# Minibinder design against a DsrE/DsrF-like family protein from Bacillales

Target sequence: MHIGIMITAAPGSASLFTAERLIRAVLARQWNISLFFMDNGVQAMNRFLPLLTDGQPPSSENRLQCIVCAHNCEERGIQISSEIKAGSQADWARIVNEAERVMVFG

Starting binder: MPPPKFSVEVAMRPKEKSPEEAEEVERTFRFDDIPIEAKIVGNTIYLTFETDSEEDLEKFADALFEIIIKFDVIIKQ

Predicted starting complex, target first:
Amino acid sequence: MHIGIMITAAPGSASLFTAERLIRAVLARQWNISLFFMDNGVQAMNRFLPLLTDGQPPSSENRLQCIVCAHNCEERGIQISSEIKAGSQADWARIVNEAERVMVFG
Amino acid sequence: MPPPKFSVEVAMRPKEKSPEEAEEVERTFRFDDIPIEAKIVGNTIYLTFETDSEEDLEKFADALFEIIIKFDVIIKQ
């Protein structure tokens, strides 16, 4: 199963708390996640870094891809972590076409 | 009445677009006895959950996982 998730919710929100717990459950079932941060959600990208760095195993265990809207980061003066791909709405469009389900946490 | 401490809105859909004139249906789902309000528009499920309890918020996250698994069944009802 491949799930696409868009995060627009800022840190400290119930939406982000819920998304984090869902993402952990999905990864525990060895499903794939493409995670896209935009708008105020770009402020949340570093909350997910521990999940990326735990994945030194083979590709079957590295099931989380994180992408952040580079334009929204620039607007807010936010540096993009090296573990996260700097992307755009084109990346979200690709995720929508590849995933079996897409979700938005706003 | 004071506002709830936690408010979550989630939209979930497949990659296929909904029909242009999709009808709107309201439903309540119950997972571990918590009520979750849903609005279904074509292929899209909109979920709203409000609570004062961090424990119930954790249960809502578990319910989202179940809704992903049962998505095709839910949409076809």

All structures and binding effects described here are computed, not measured.

## The first strand and the helix

Step 1, E9I/V10L/E58Q, sends computed binding sharply down. In the starting binder, Val10 on the first strand rests against target Phe105, while its neighbour Glu9 only grazes the target. On the binder's helix, Glu58 meets target Phe17 and forms a salt bridge with Arg21. The variant has no reliable bound structure, so lost charge pairing and a crowded strand are only possible explanations.

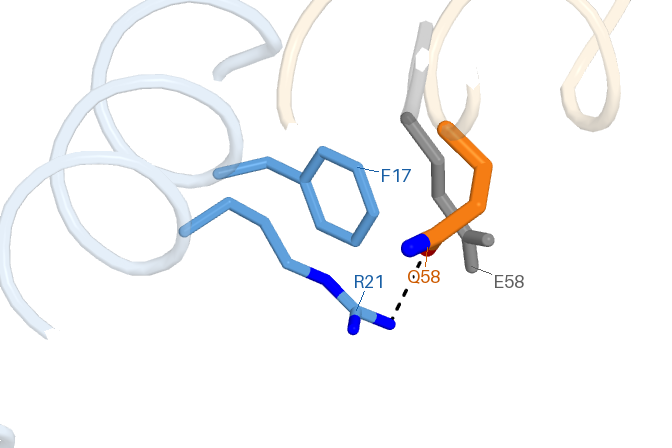
E58Q beside target Phe17 and Arg21, with the old side chain in gray, the new one in orange and target residues in blue. Throughout, dashed lines are the polar contacts of just the one model drawn; some don't hold up in repeat predictions, and the text doesn't count them.

Step 2, S7A, is expected to hurt binding. Binder Ser7, on the first strand, merely brushes target Ala14 and Ser15, and the alanine variant cannot be placed on the target with confidence. The hydroxyl may matter to the strand itself, but these faint contacts do not explain the loss.

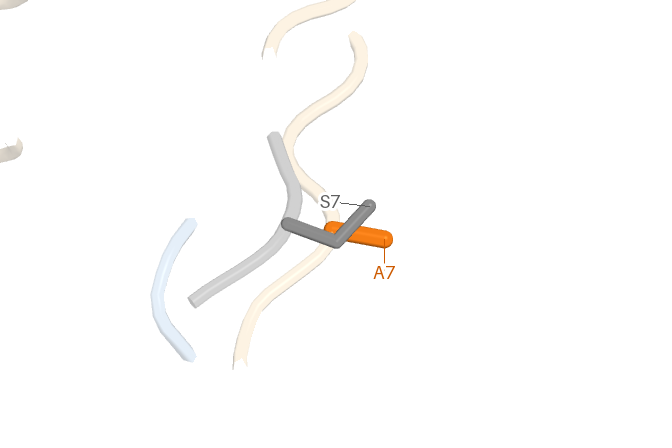
S7A, with no target residue near enough to be drawn.

With F65L in step 3, computed binding goes up, and this becomes the baseline, the design on which further mutations are made. On the binder's helix, Phe65 spreads across target Leu22, Ala25, Val26, Arg29 and Trp31, whereas leucine reaches only Arg29 and Trp31. A smaller hydrophobic side chain may let the two helices settle together more comfortably, even though it touches less.

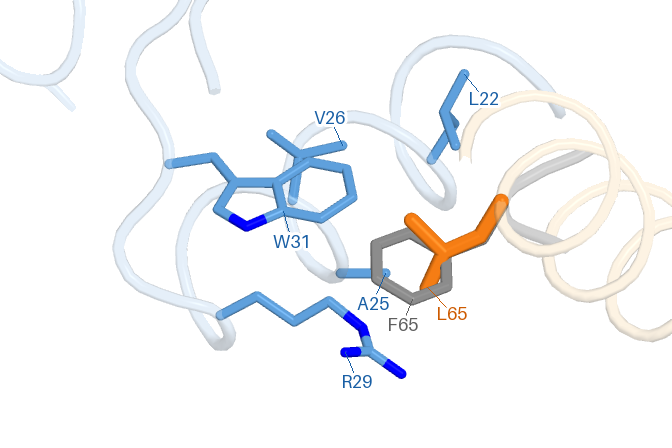
F65L against target Leu22, Ala25, Val26, Arg29 and Trp31.

Step 4, K39R/V41I/I68L, leaves computed binding about level and is not kept. Binder positions 39 and 41, on the third strand, make no lasting contact with the target. On the helix, Leu68 keeps isoleucine's contacts with target Trp31 and Met103 and trades Leu22 for Ile3 and Arg101. Elsewhere, binder Glu58 loses its salt bridge, and binder Leu64 and Leu65 leave target Met103 and Trp31, respectively. Gains and losses may cancel.

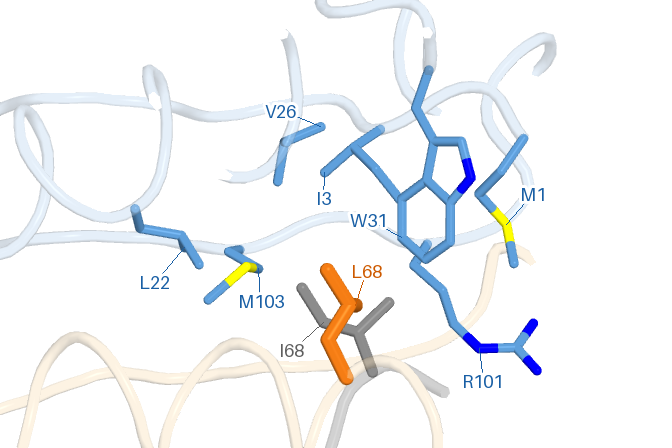
I68L among target residues including Ile3, Leu22, Trp31, Arg101 and Met103.

## The strand pairing, adjoining loop and helix face

K15P, in step 5, lowers computed binding. Lys15, in the loop after the binder's first strand, skims target residues Val96 to Glu100. Proline sits against target Ala99 and Glu100, while binder Leu64 loses target Met103. Proline restricts the backbone and has no amide hydrogen to donate, either of which could outweigh the closer packing.

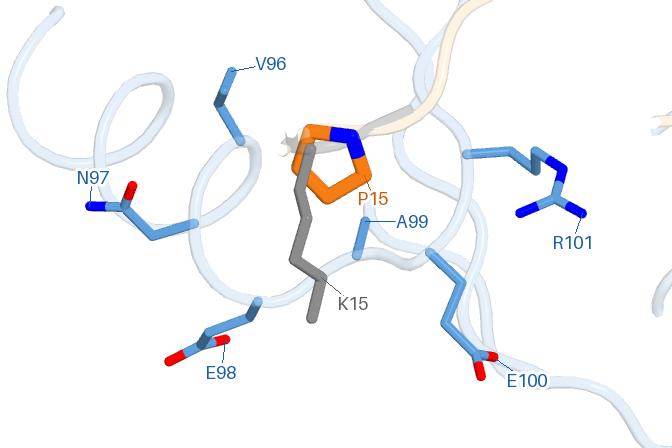
K15P alongside the target stretch from Val96 to Arg101.

Step 6 combines A11G/A61V/L65F and is expected to hurt badly. Binder Gly11 retains the backbone hydrogen bond to target Val104, though glycine generally destabilizes strands. Binder Val61 touches target Thr18 and Leu22 as well as alanine's partner Arg21, and binder Phe65 regains its broad footprint. Binder Leu57, Glu58 and Leu64 all lose contacts, suggesting that added bulk displaces the helix. Reversing step 3 probably contributes, but each mutation's share is unknown.

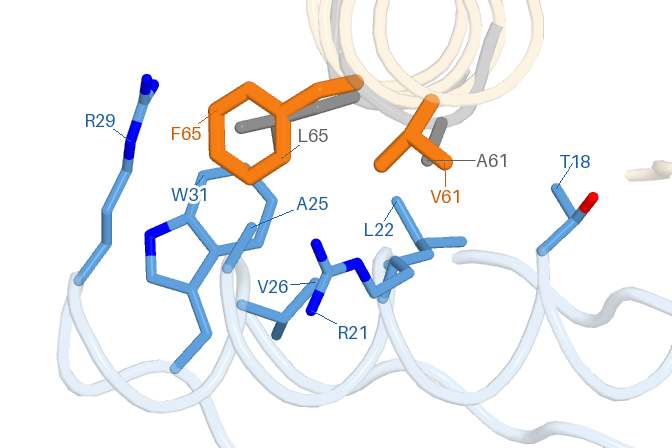
L65F and A61V facing target Thr18, Arg21, Leu22, Ala25, Val26, Arg29 and Trp31.

In step 7, R13A makes little difference to computed binding, and the baseline stays. Binder Arg13 both lies against target Val102 and forms a backbone hydrogen bond with it. Alanine keeps only the hydrogen bond, which suggests that the backbone does the work at this strand position.

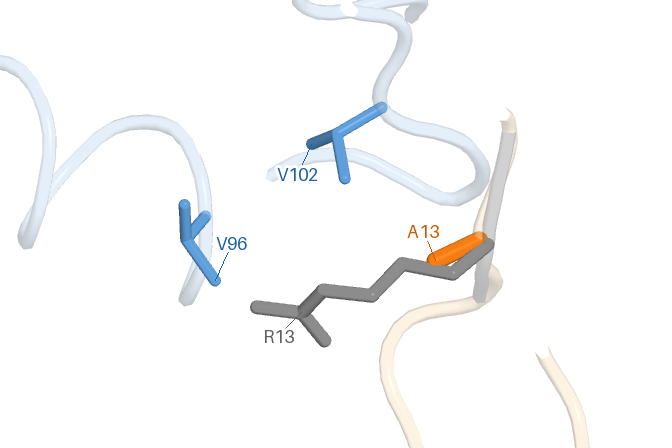
R13A near target Val96 and Val102.

## The third strand and the ends of the helix

Step 8 makes V41I alone, and computed binding goes down. Neither side chain has a stable contact with the target, so the added bulk may act through the binder's own fold. Binder Leu64 loses target Met103, but that also happens in step 4, which includes V41I at no net cost. The contacts leave this result unexplained.

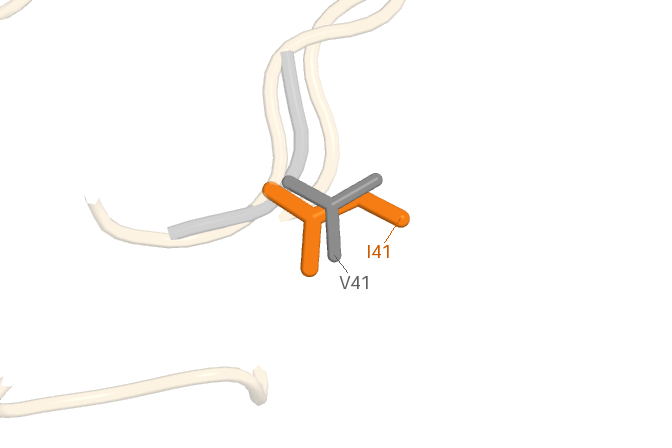
V41I, with no target residue within drawing distance.

L57I, in step 9, brings a large fall in computed binding. Leu57, early in the binder's helix, lies against target Ala14 and Phe17. Isoleucine keeps Phe17 but exchanges Ala14 for Thr18. Since the two side chains are isomers, shape is the likely cause: branching next to the backbone may suit both this patch and the helix less well.

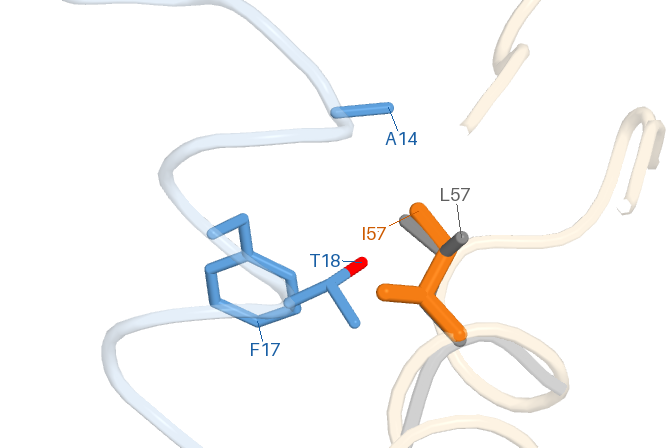
L57I beside target Ala14, Phe17 and Thr18.

Step 10, E58K/F60M/D72A, is expected to hurt severely. In the baseline, binder Glu58 and Asp72 form salt bridges with target Arg21 and Arg101, respectively, and binder Phe60 covers target Thr18. The mutations remove both acids and the ring, and put a positive charge where Arg21 could repel it. No dependable complex emerges, so the damage cannot be traced to any one change.

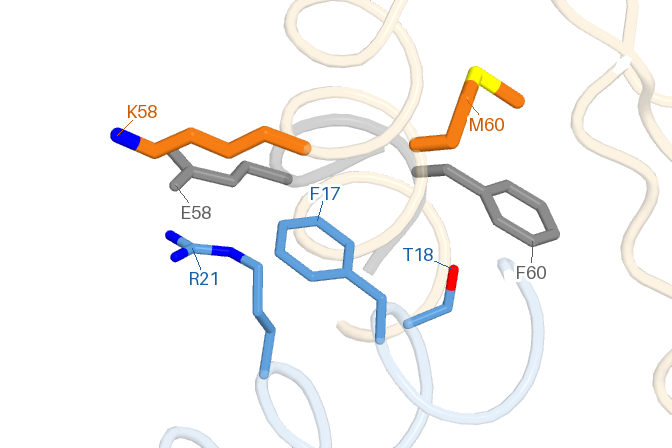
E58K and F60M with target Phe17, Thr18 and Arg21.

## Side chains along the paired strands

Step 11, A11I/R13A/K70S, is expected to help and becomes the baseline. Binder Ile11 keeps the backbone hydrogen bond to target Val104 and adds packing against it, while binder Ala13 keeps just its backbone bond to target Val102. Helix position 70 has no steady target partner before or after, and binder Glu58 loses its salt bridge. Isoleucine's preference for strands makes A11I a plausible contributor, since R13A alone is neutral, but it is not separated from K70S.

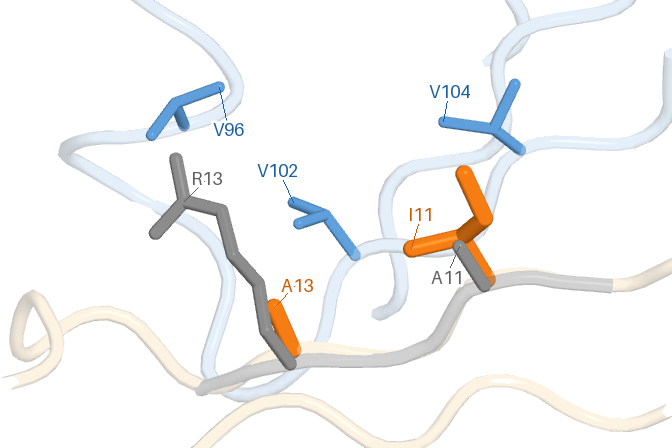
R13A and A11I with target Val96, Val102 and Val104.

Computed binding hardly moves with F6Y in step 12, and the mutation is dropped. Either ring, early in the binder's first strand, leans on target Ala14, and the added hydroxyl finds no new partner on the target.

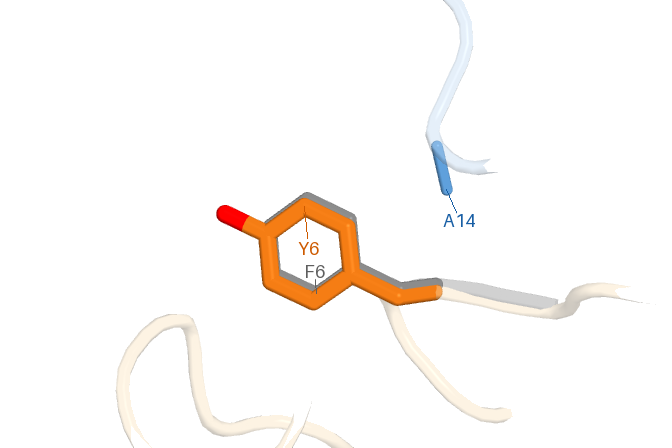
F6Y next to target Ala14.

Step 13 introduces M12I/P14G/I68L, and computed binding rises, so all three join the baseline. On the binder's strand, Ile12 takes over methionine's contact with target Met103, and Gly14, like proline, only brushes target Glu100 and Arg101. Binder Leu68 again exchanges target Leu22 for Ile3 and Arg101.

Nearby, binder Lys15 gains a backbone hydrogen bond to target Glu100 and binder Ile69 reaches target Arg29, while binder Leu64 and Leu65 shed some packing. Glycine may free the backbone to extend the strand pairing, although no single mutation can be credited.

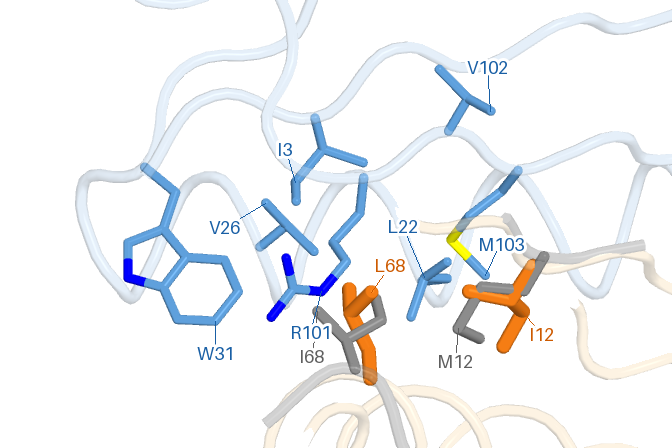
I68L and M12I among target residues including Ile3, Leu22, Trp31, Arg101 and Met103.

## Across the helix and strand contacts

I11M/L57A/D72N, in step 14, takes computed binding down. Binder Met11 preserves the backbone bond to target Val104 and lies against it. Binder Ala57 still meets target Phe17 but falls short of Ala14, and neutral Asn72 gives up the salt bridge to target Arg101. The helix also loses contacts with target Thr18 and Arg21, including a salt bridge from binder Asp62. A loosened helix is a reasonable reading, though the individual effects are unresolved.

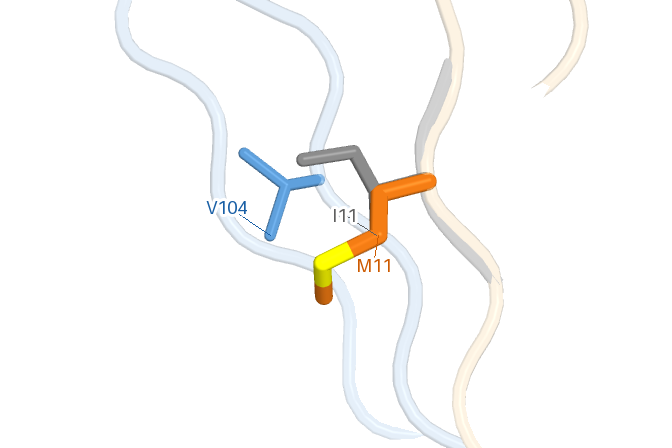
I11M against target Val104.

Step 15, L64V, is expected neither to help nor to hurt, and is not carried forward. Binder Leu64, midway along the helix, touches target Phe105. Valine meets target Leu22 instead, and binder Leu65 gains that contact too. One hydrophobic contact appears to substitute for another.

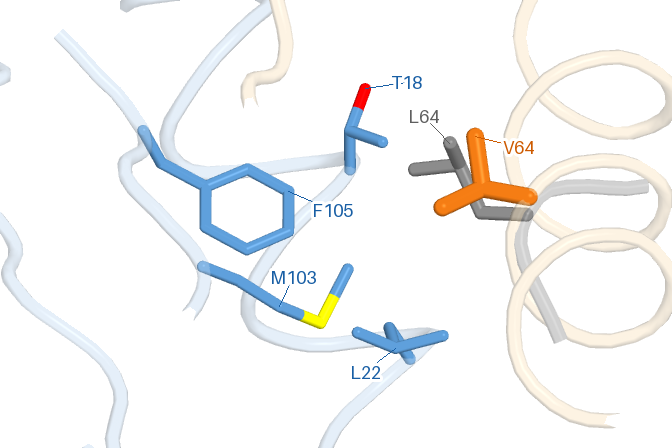
L64V amid target Thr18, Leu22, Met103 and Phe105.

After E9R/A13L/E58Q in step 16, computed binding is essentially unchanged, and the baseline stands. Binder position 9 remains peripheral despite its reversed charge. Binder Leu13 adds packing to its backbone bond with target Val102, and binder Val8 picks up target Thr18. Binder Gln58 stays against target Phe17 and Arg21, with a backbone hydrogen bond to the latter. E58Q also appears in step 1, but here it has different companions and no salt bridge to lose.

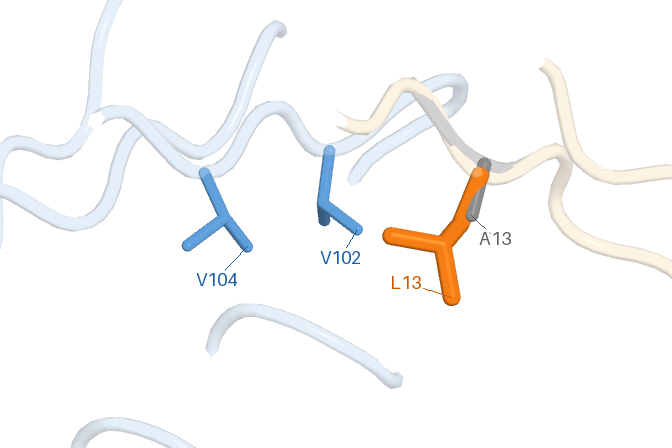
A13L near target Val102 and Val104.

Step 17, F71V, holds computed binding roughly steady and is not adopted. Late in the binder's helix, valine touches target Arg101 as phenylalanine does, although binder Ile69 slips off target Arg29. The aromatic ring seems dispensable here.

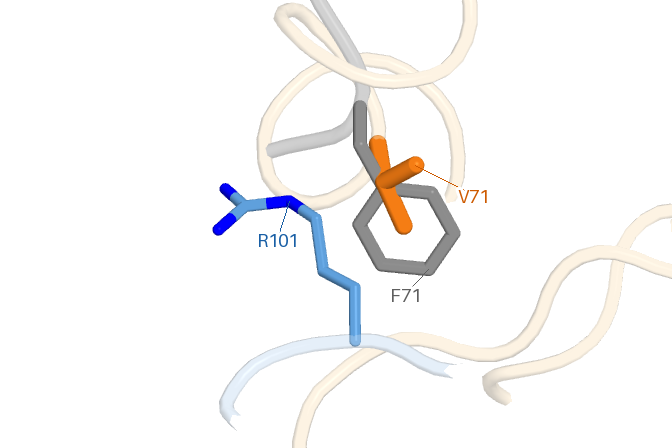
F71V beside target Arg101.

## The resulting interface

The best design is the baseline from step 13. It carries A11I/M12I/R13A/P14G/F65L/I68L/K70S, its computed binding is far above that of the start, and its interface is predicted with confidence.

Final binder: MPPPKFSVEVIIAGKEKSPEEAEEVERTFRFDDIPIEAKIVGNTIYLTFETDSEEDLEKFADALLEILISFDVIIKQ

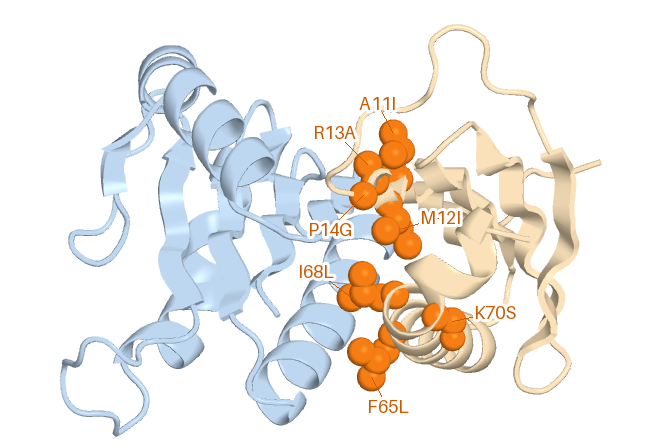
The whole final complex, with the target in pale blue, the binder in pale orange and side chains that differ from the start as orange spheres.

## What the target wants from a binder

The predictions favor a binder strand that pairs with the target's, with backbone hydrogen bonds from binder positions 11 and 13 and loop residue 15 to target Val104, Val102 and Glu100, respectively. Hydrophobic side chains accompany the pairing: binder Phe6 and Val8 at target Ala14, binder Val10 at target Phe105, and binder Ile12 at target Met103. Binder Ile11, Ile12 and Gly14 are supported only as parts of combinations, while position 13 accepts varied side chains.

On the binder's helix, the predictions favor fit over bulk: leucine at 57 against target Ala14 and Phe17, and leucine rather than phenylalanine at 65. The best design also keeps a small Ala61 and sets Leu68 against target Ile3, Trp31, Arg101 and Met103. Binder Asp62 and Asp72 pair with target Arg21 and Arg101, so acids there look worth keeping, though neither is tested alone. Binder positions 64 and 71 each tolerate valine, and position 6 tolerates tyrosine.

The single mutations expected to hurt are S7A, K15P, V41I and, most strongly, L57I. Combinations that enlarge binder positions 61 and 65 together, or strip the acid from position 72, are also disfavored in the predictions.